Student: The target is the plasmid stabilization system protein from Conexibacter.

Target sequence: MPEIRVAAAAAEDLRELILTHELPPDTPQRVAGRLSPLRRFPKLGPALDGRWAGTRYVLGPWSWLVIVYEYDASADVVTVLTMRDARRVDAPTSS

Starting nanobody, numbered sequentially: QVQLQESGGGLVQAGSSLRLACAATGSISSINQMGWYRQAPGKQRGMVAIIQKGGSTFYADSVKGRFTISRDNAKNTVYLQMNSLKPEDTATYYCHANSVSVSGDRLYASDYWGQGTQVTVSS

Backbone model:
Amino acid sequence: MPEIRVAAAAAEDLRELILTHELPPDTPQRVAGRLSPLRRFPKLGPALDGRWAGTRYVLGPWSWLVIVYEYDASADVVTVLTMRDARRVDAPTSS
Amino acid sequence: QVQLQESGGGLVQAGSSLRLACAATGSISSINQMGWYRQAPGKQRGMVAIIQKGGSTFYADSVKGRFTISRDNAKNTVYLQMNSLKPEDTATYYCHANSVSVSGDRLYASDYWGQGTQVTVSS
């Protein structure tokens, strides 16, 4: 079974999201729950393209939260790289 | 926006087969993944089968070898062929789709759920 590692940047992303979005105190446990299927199916997350080529994603406890990871098959390690607020907006806004 | 419509559920005897269908309409070109989840009373919703845009499939261990997920791209429909049904397969089956699109460094995510279709397997 693959090992799941969380990069320092991803842990920092989650801490920031908890603060800025006033997420519940059990958010880290909810995120861990969304990652647990990767222990059985490390390629379960669809591949990303463009600047994110080589990575995959799963959705977090809220569908706006994208958890980006990579899977190193030779080491059998899943590494969570970042967590992003990926909301679509309906109004004209710049990124 | 994507709409998902399930069909094919019902009440059957153990050992029977059913085929669920999930038709997708709307902005379907952005969908990266479709699949089925199920929820029995008192249980959490769990993954049953997933098919990715590139054709890769994934199955829960409890259904592997009995269930087959497939896609008909002409009809924008994903099917779940359920063979050798058991009473423990009794659940509401939900179709799910998600998309994440990339724009430069930005990621944009959406997911969609159908209303669910009941499958009841009697002994």

All structures and binding effects here are computational predictions, with no experimental measurements behind them.

What does p.Asn32Ile/p.Asn98Gln do?

Tutor: It is expected to reduce affinity greatly. In the starting binder, Asn32 in CDR1 and Asn98 in CDR3 both hydrogen-bond to target Tyr57. Isoleucine cannot make that side-chain bond and glutamine may be too long, but the mutant has no reliable pose to check. The starting design remains the template, on which new mutants are built.

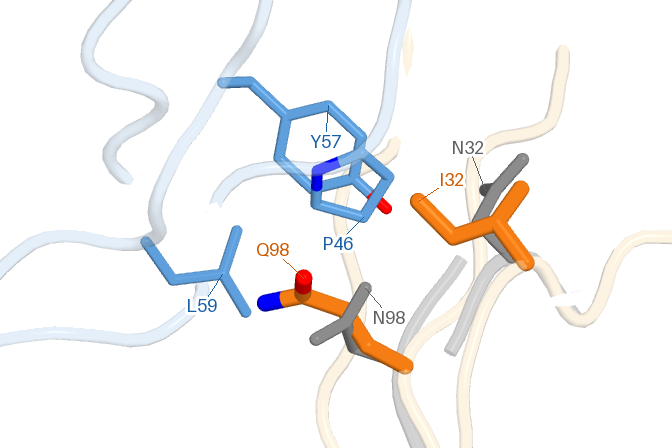
p.Asn32Ile/p.Asn98Gln overlaid on the template pose near target Pro46, Tyr57 and Leu59, with old side chains gray, new ones orange and target residues blue. Dashes in these pictures mark polar contacts in a single prediction; the discussion ignores those that don't recur across predictions.

Student: What about p.Ser101Asp/p.Leu107Ala in CDR3?

Tutor: This mutant is also expected to reduce affinity sharply. Binder Leu107 nestles against target Leu48, Trp52, Val66 and Arg84. Alanine keeps only Arg84 of these, while adding target Ala86 and a backbone bond to Arg87. Lost hydrophobic packing is a plausible cause, though binder Asp101, which has no stable partner, may contribute.

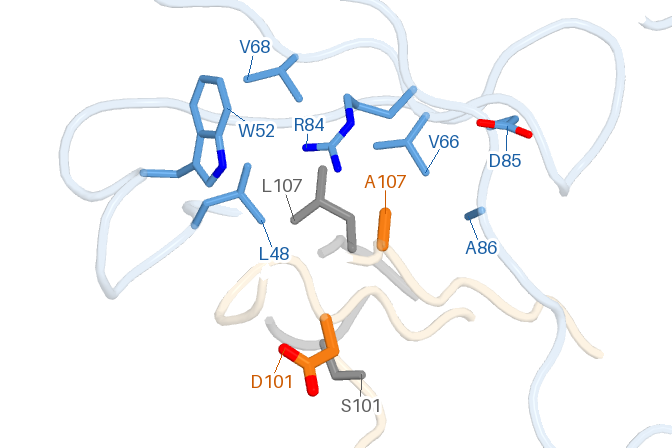
p.Ser101Asp/p.Leu107Ala with target Leu48, Trp52, Val66 and Arg84.

Student: And p.Ser99Thr/p.Tyr108Asn, in the same loop?

Tutor: A large reduction in affinity is expected. In the template, Ser99 grazes target Tyr57, and Tyr108 rests against target Arg88. The mutant cannot be placed confidently, so its contacts offer no explanation.

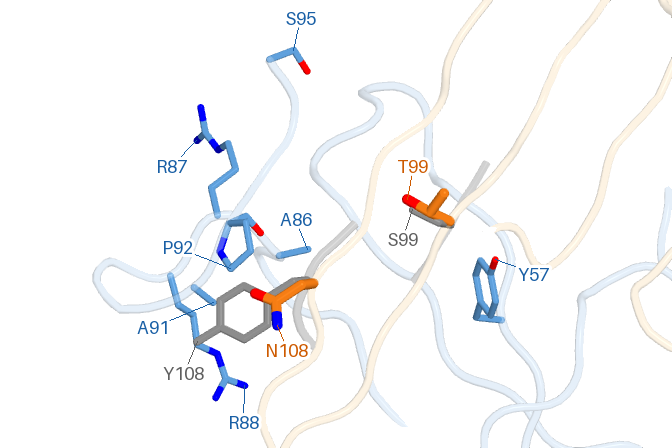
p.Ser99Thr/p.Tyr108Asn with target Tyr57, Arg87 and Arg88.

Student: How does p.Gln33Met/p.Val102Thr fare?

Tutor: It is expected to enhance affinity, and becomes the template. Met33 in CDR1 touches target Pro46, as glutamine does. Thr102 in CDR3 keeps valine's branched shape and its contact with target Trp52, while adding a hydrogen bond to target Asp49. That bond may help outweigh two contacts lost elsewhere in CDR3, although neither substitution can be credited alone.

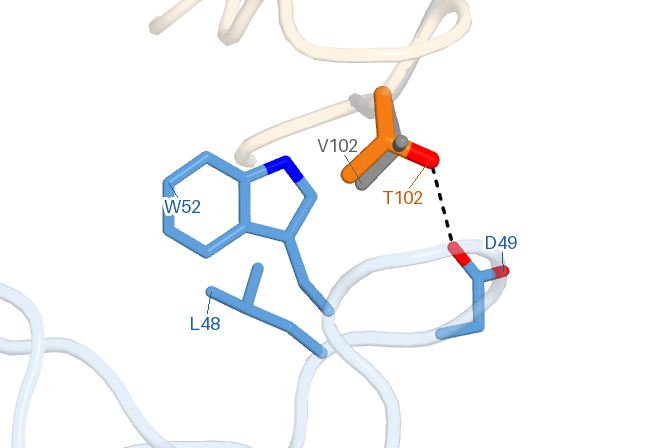
p.Val102Thr with target Leu48, Asp49 and Trp52.

Student: What happens with p.Met33Ile/p.Asn98Tyr?

Tutor: The pair is expected to reduce affinity markedly. Binder Ile33 still meets target Pro46, but Tyr98 merely leans on target Tyr57 and Leu59, without asparagine's hydrogen bond. Binder Asn32 also loses its packing against that tyrosine, suggesting that the bulky ring disturbs its neighbors.

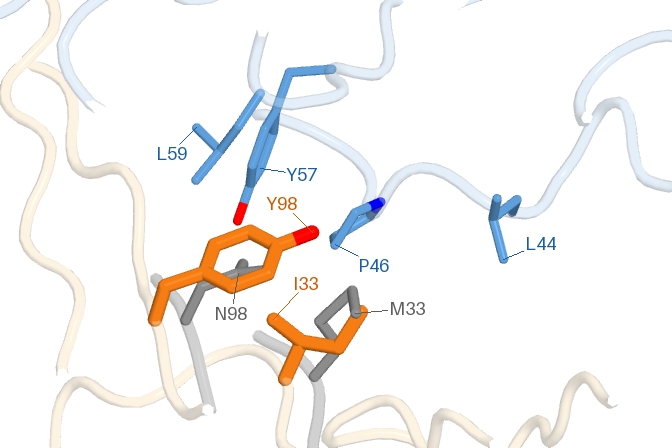
p.Met33Ile/p.Asn98Tyr with target Leu44, Pro46, Tyr57 and Leu59.

Student: And p.Asn98Val by itself?

Tutor: It is expected to reduce affinity. Valine contacts target Tyr57 and Leu59, but its side chain cannot hydrogen-bond. Since this is a single substitution of similar size, it suggests that nonpolar contact does not replace asparagine's bond to Tyr57.

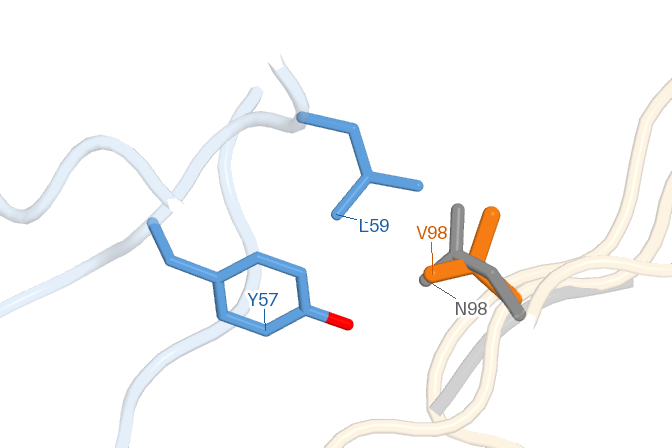
p.Asn98Val with target Tyr57 and Leu59.

Student: What does p.Gln52Leu do in CDR2?

Tutor: This substitution is expected to enhance affinity, and joins the template. Glutamine hydrogen-bonds to the target backbone at Lys43, Leu44 and Gly45. Leucine gives up those bonds and sits against target Pro46, while binder Met33 gains contact with target Leu44. This patch seems to favor hydrophobic packing, perhaps because burying an amide costs it its bonds to water.

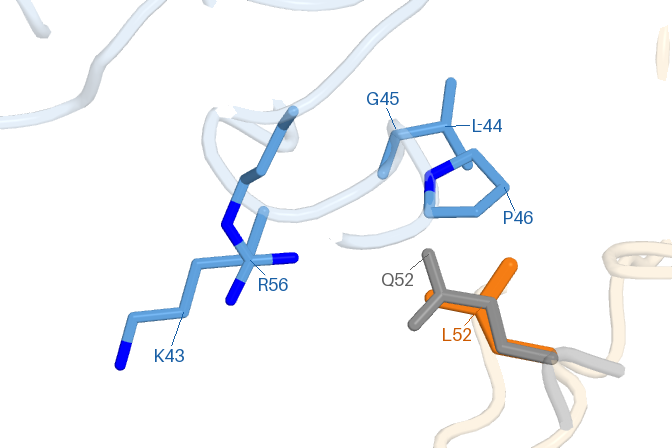
p.Gln52Leu with target Lys43, Leu44, Gly45 and Pro46.

Student: How about p.Leu52Trp/p.Tyr108Leu?

Tutor: Affinity is expected to fall steeply, and no dependable pose emerges. Tryptophan may be too large for leucine's place beside target Pro46, but the binder also loses the ring that lies against target Arg88, so the cause is unresolved.

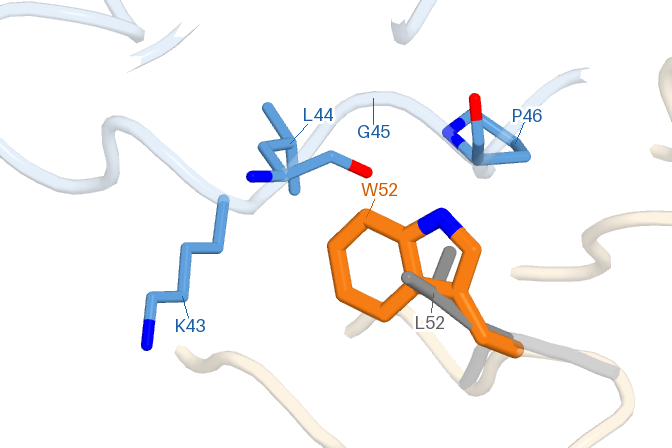
p.Leu52Trp overlaid on the template pose near target Lys43 through Pro46.

Student: What is predicted for p.Phe58Leu/p.Leu107Ile?

Tutor: It is expected to reduce affinity greatly, again without a trustworthy pose. In the template, Phe58 of CDR2 covers target Phe41, Lys43 and Leu44, and Leu107 meets target Trp52, Val66 and Arg84. Removing the ring or moving the branch point could spoil either fit, even though both positions stay hydrophobic.

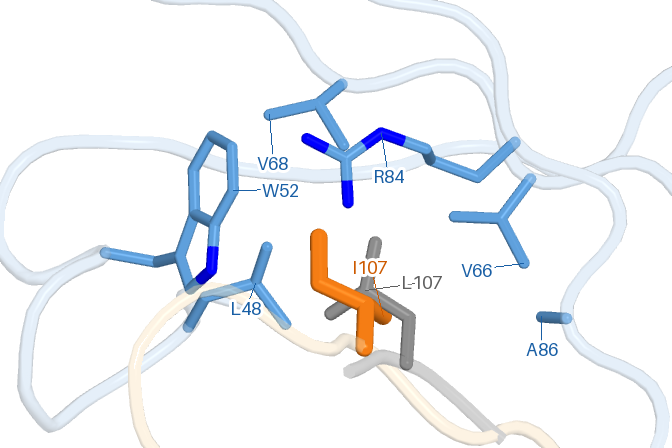
p.Leu107Ile with target Trp52, Val66 and Arg84.

Student: And p.Thr102Asn?

Tutor: Expected affinity is about the same, so the template keeps threonine. Asparagine retains the contact with target Trp52 and the bond to Asp49, and adds another to that aspartate's backbone, while binder Leu107 loses target Val66. Either small polar residue appears to serve.

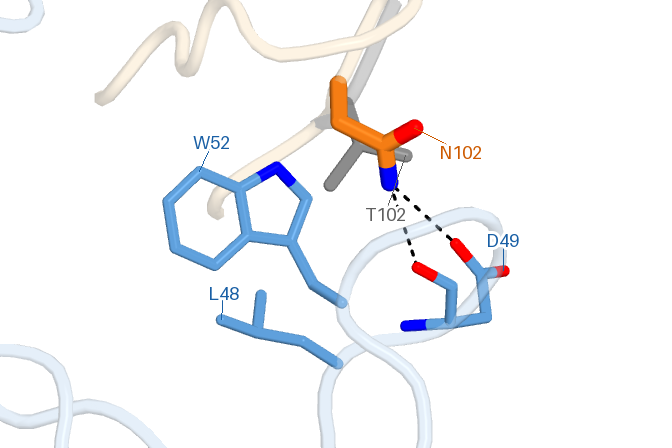
p.Thr102Asn with target Leu48, Asp49 and Trp52.

Student: What comes of p.Leu52Ile/p.Leu107Phe?

Tutor: It is expected to leave affinity essentially unchanged, and is not adopted. Binder Ile52 still touches target Pro46. Phe107 reaches further, adding target Val68, Ala86 and a backbone bond to Arg87. However, binder Thr102 and Ala109 lose their bonds to target Asp49 and Ala86, respectively, so gains and losses may cancel.

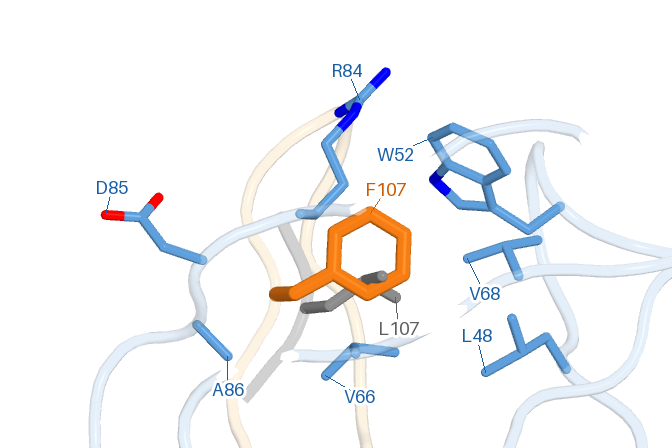
p.Leu107Phe with target Trp52, Val66, Val68, Arg84 and Ala86.

Student: What about p.Met33Gln/p.Ala109Pro?

Tutor: Little change in affinity is expected, and the template stands. Binder Gln33 replaces packing against target Leu44 with a bond to its backbone. In CDR3, proline has no backbone NH to donate, and the bond to target Ala86 gives way to packing against Val66 and Ala86. With other CDR3 contacts shifting too, the exchange looks even.

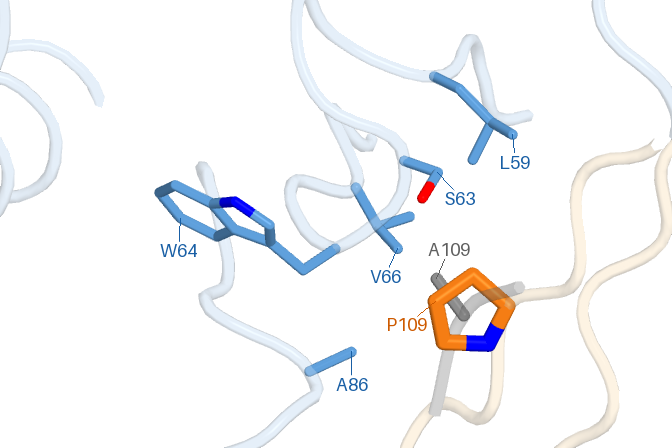
p.Ala109Pro with target Val66 and Ala86.

Student: How does p.Ile50Val/p.Leu52Phe turn out?

Tutor: These CDR2 substitutions are expected to reduce affinity severely. The template's Ile50 and Leu52 lie against target Leu44 and Pro46, respectively. Valine may fall short, or phenylalanine may crowd the target loop, but the mutant's placement is too uncertain to tell.

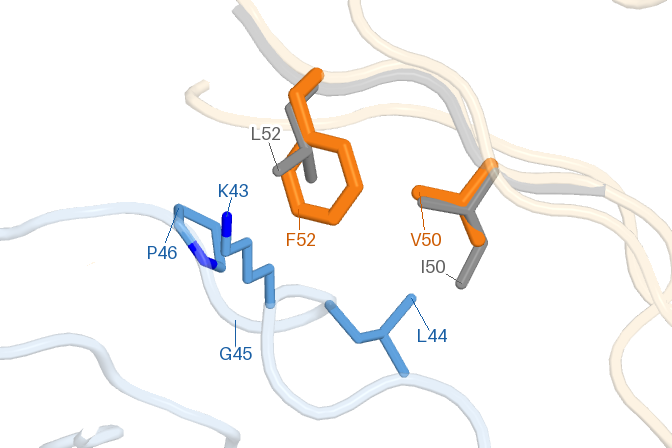
p.Ile50Val/p.Leu52Phe overlaid on the template pose near target Leu44 and Pro46.

Student: And p.Asn98Arg?

Tutor: On its own it is expected to reduce affinity greatly. No convincing pose is found, but a long, charged side chain probably fits poorly where compact asparagine bonds to target Tyr57 beside hydrophobic Leu59.

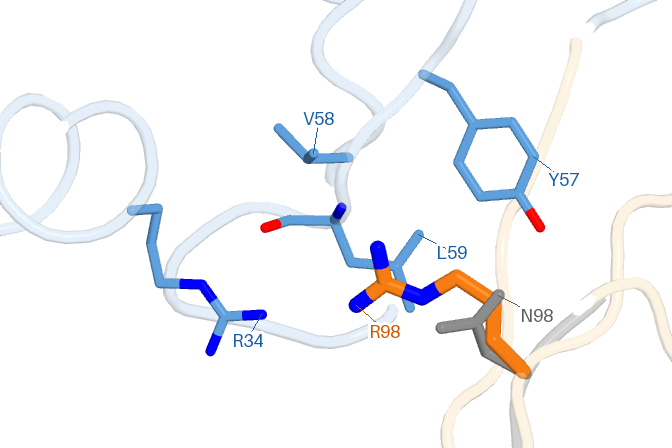
p.Asn98Arg overlaid on the template pose near target Arg34, Tyr57 and Leu59.

Student: What does p.Leu107Phe/p.Asp111Asn give?

Tutor: Affinity is expected to hold roughly steady, so neither substitution is kept. Binder Phe107 again widens its contacts, and the bonds to target Asp49 and Ala86 again disappear. Asn111 in CDR3 stays against target Leu59 and Ser63, hinting that a negative charge is not essential there.

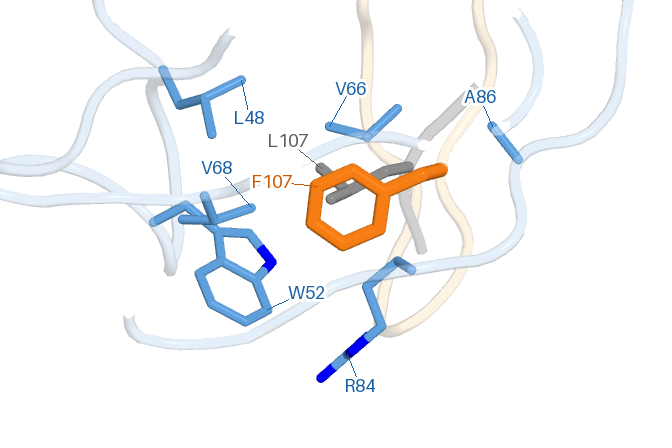
p.Leu107Phe with target Trp52, Val66, Val68, Arg84 and Ala86.

Student: What about p.Asn98Ile/p.Arg106Thr?

Tutor: The mutant is expected to reduce affinity sharply. Like valine, binder Ile98 touches target Tyr57 and Leu59 without the hydrogen bond, and binder Val100 loses target Leu48 and Val66. Position 106 in CDR3 trades a faint contact with target Trp52 for packing against Arg87. The earlier mutants make position 98 the likelier cause.

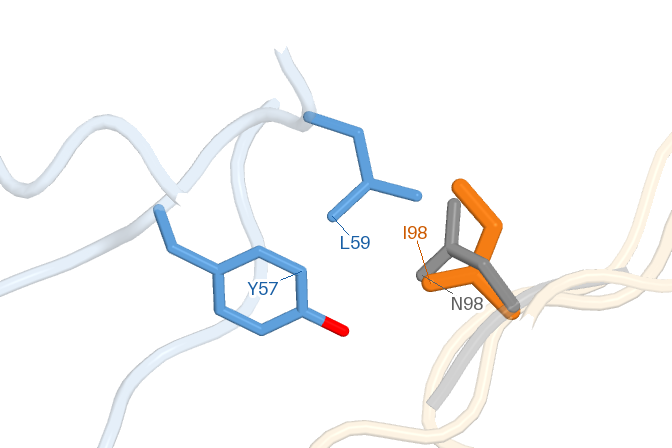
p.Asn98Ile with target Tyr57 and Leu59.

Student: And p.Asn32Gln/p.Tyr108Glu?

Tutor: No appreciable shift in affinity is expected, and the template is retained. Binder Gln32 keeps the contact with target Pro46 and the bond to Tyr57, though not the packing against it. Binder Glu108 still lies along target Arg88, and binder Asp105 gains a salt bridge to target Arg84. A ring at 108 seems dispensable in this combination.

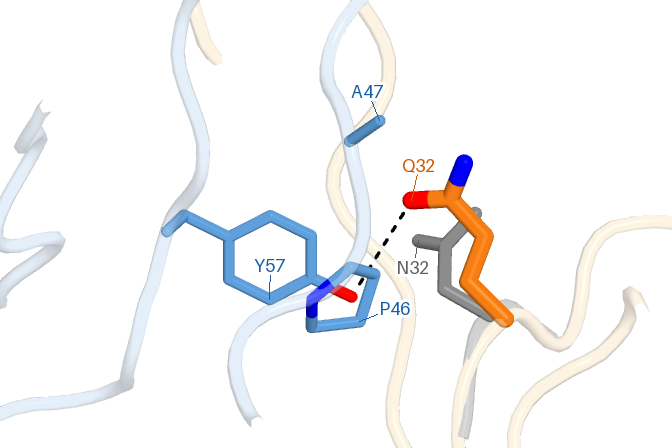
p.Asn32Gln with target Pro46, Ala47 and Tyr57.

Student: How does p.Ser27Thr/p.Asp111Glu fare?

Tutor: It is expected to enhance affinity, and becomes the template. Position 27 in CDR1 has no lasting target contact before or after, and binder Glu111, one carbon longer than aspartate, meets the same target Leu59 and Ser63. The contacts do not explain the gain.

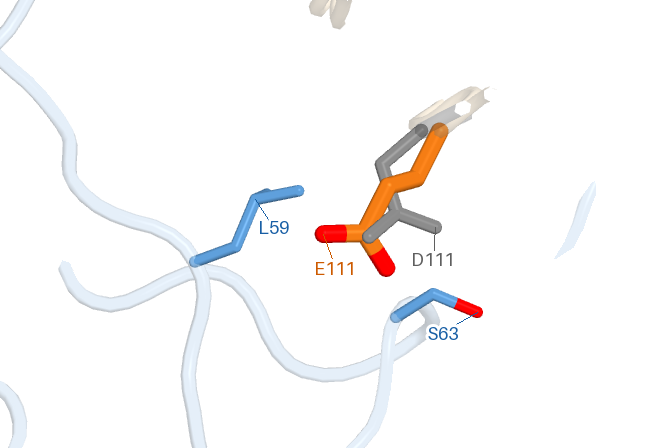
p.Asp111Glu with target Leu59 and Ser63.

Student: Which design is best overall?

Tutor: The one carrying p.Ser27Thr/p.Gln33Met/p.Gln52Leu/p.Val102Thr/p.Asp111Glu. Together these are expected to enhance affinity greatly over the start, and the interface is predicted with confidence.

Final sequence: QVQLQESGGGLVQAGSSLRLACAATGTISSINMMGWYRQAPGKQRGMVAIILKGGSTFYADSVKGRFTISRDNAKNTVYLQMNSLKPEDTATYYCHANSVSTSGDRLYASEYWGQGTQVTVSS

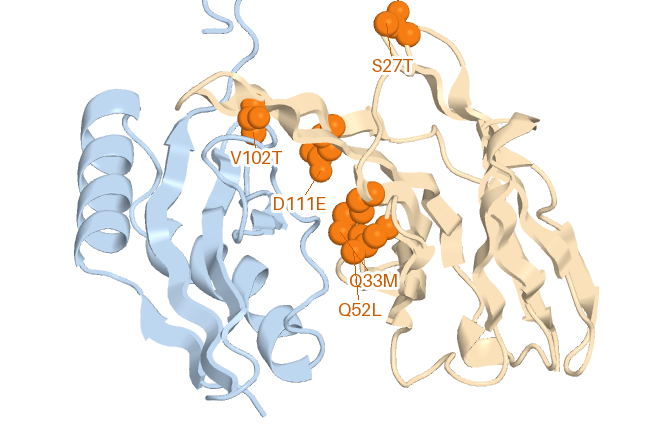
The final complex, with the target pale blue, the binder pale orange and the substituted side chains as orange spheres.

Student: What does this target want from a binder?

Tutor: The predictions favor amides at binder positions 32 and 98 that hydrogen-bond to target Tyr57, especially Asn98, where every replacement tried fares worse. Against target Phe41, Leu44 and Pro46, they favor a hydrophobic face of binder Met33, Ile50, Leu52 and Phe58, with the clearest evidence for Leu52.

In CDR3, they favor a small polar residue at 102 near target Asp49, and leucine or phenylalanine at 107 against target Trp52, Val66 and Arg84. Binder Glu111 is favored together with Thr27, for unclear reasons. They argue against aromatic rings at 52, smaller residues at 50 and 58, and alanine or isoleucine at 107, though each of those warnings rests on paired substitutions.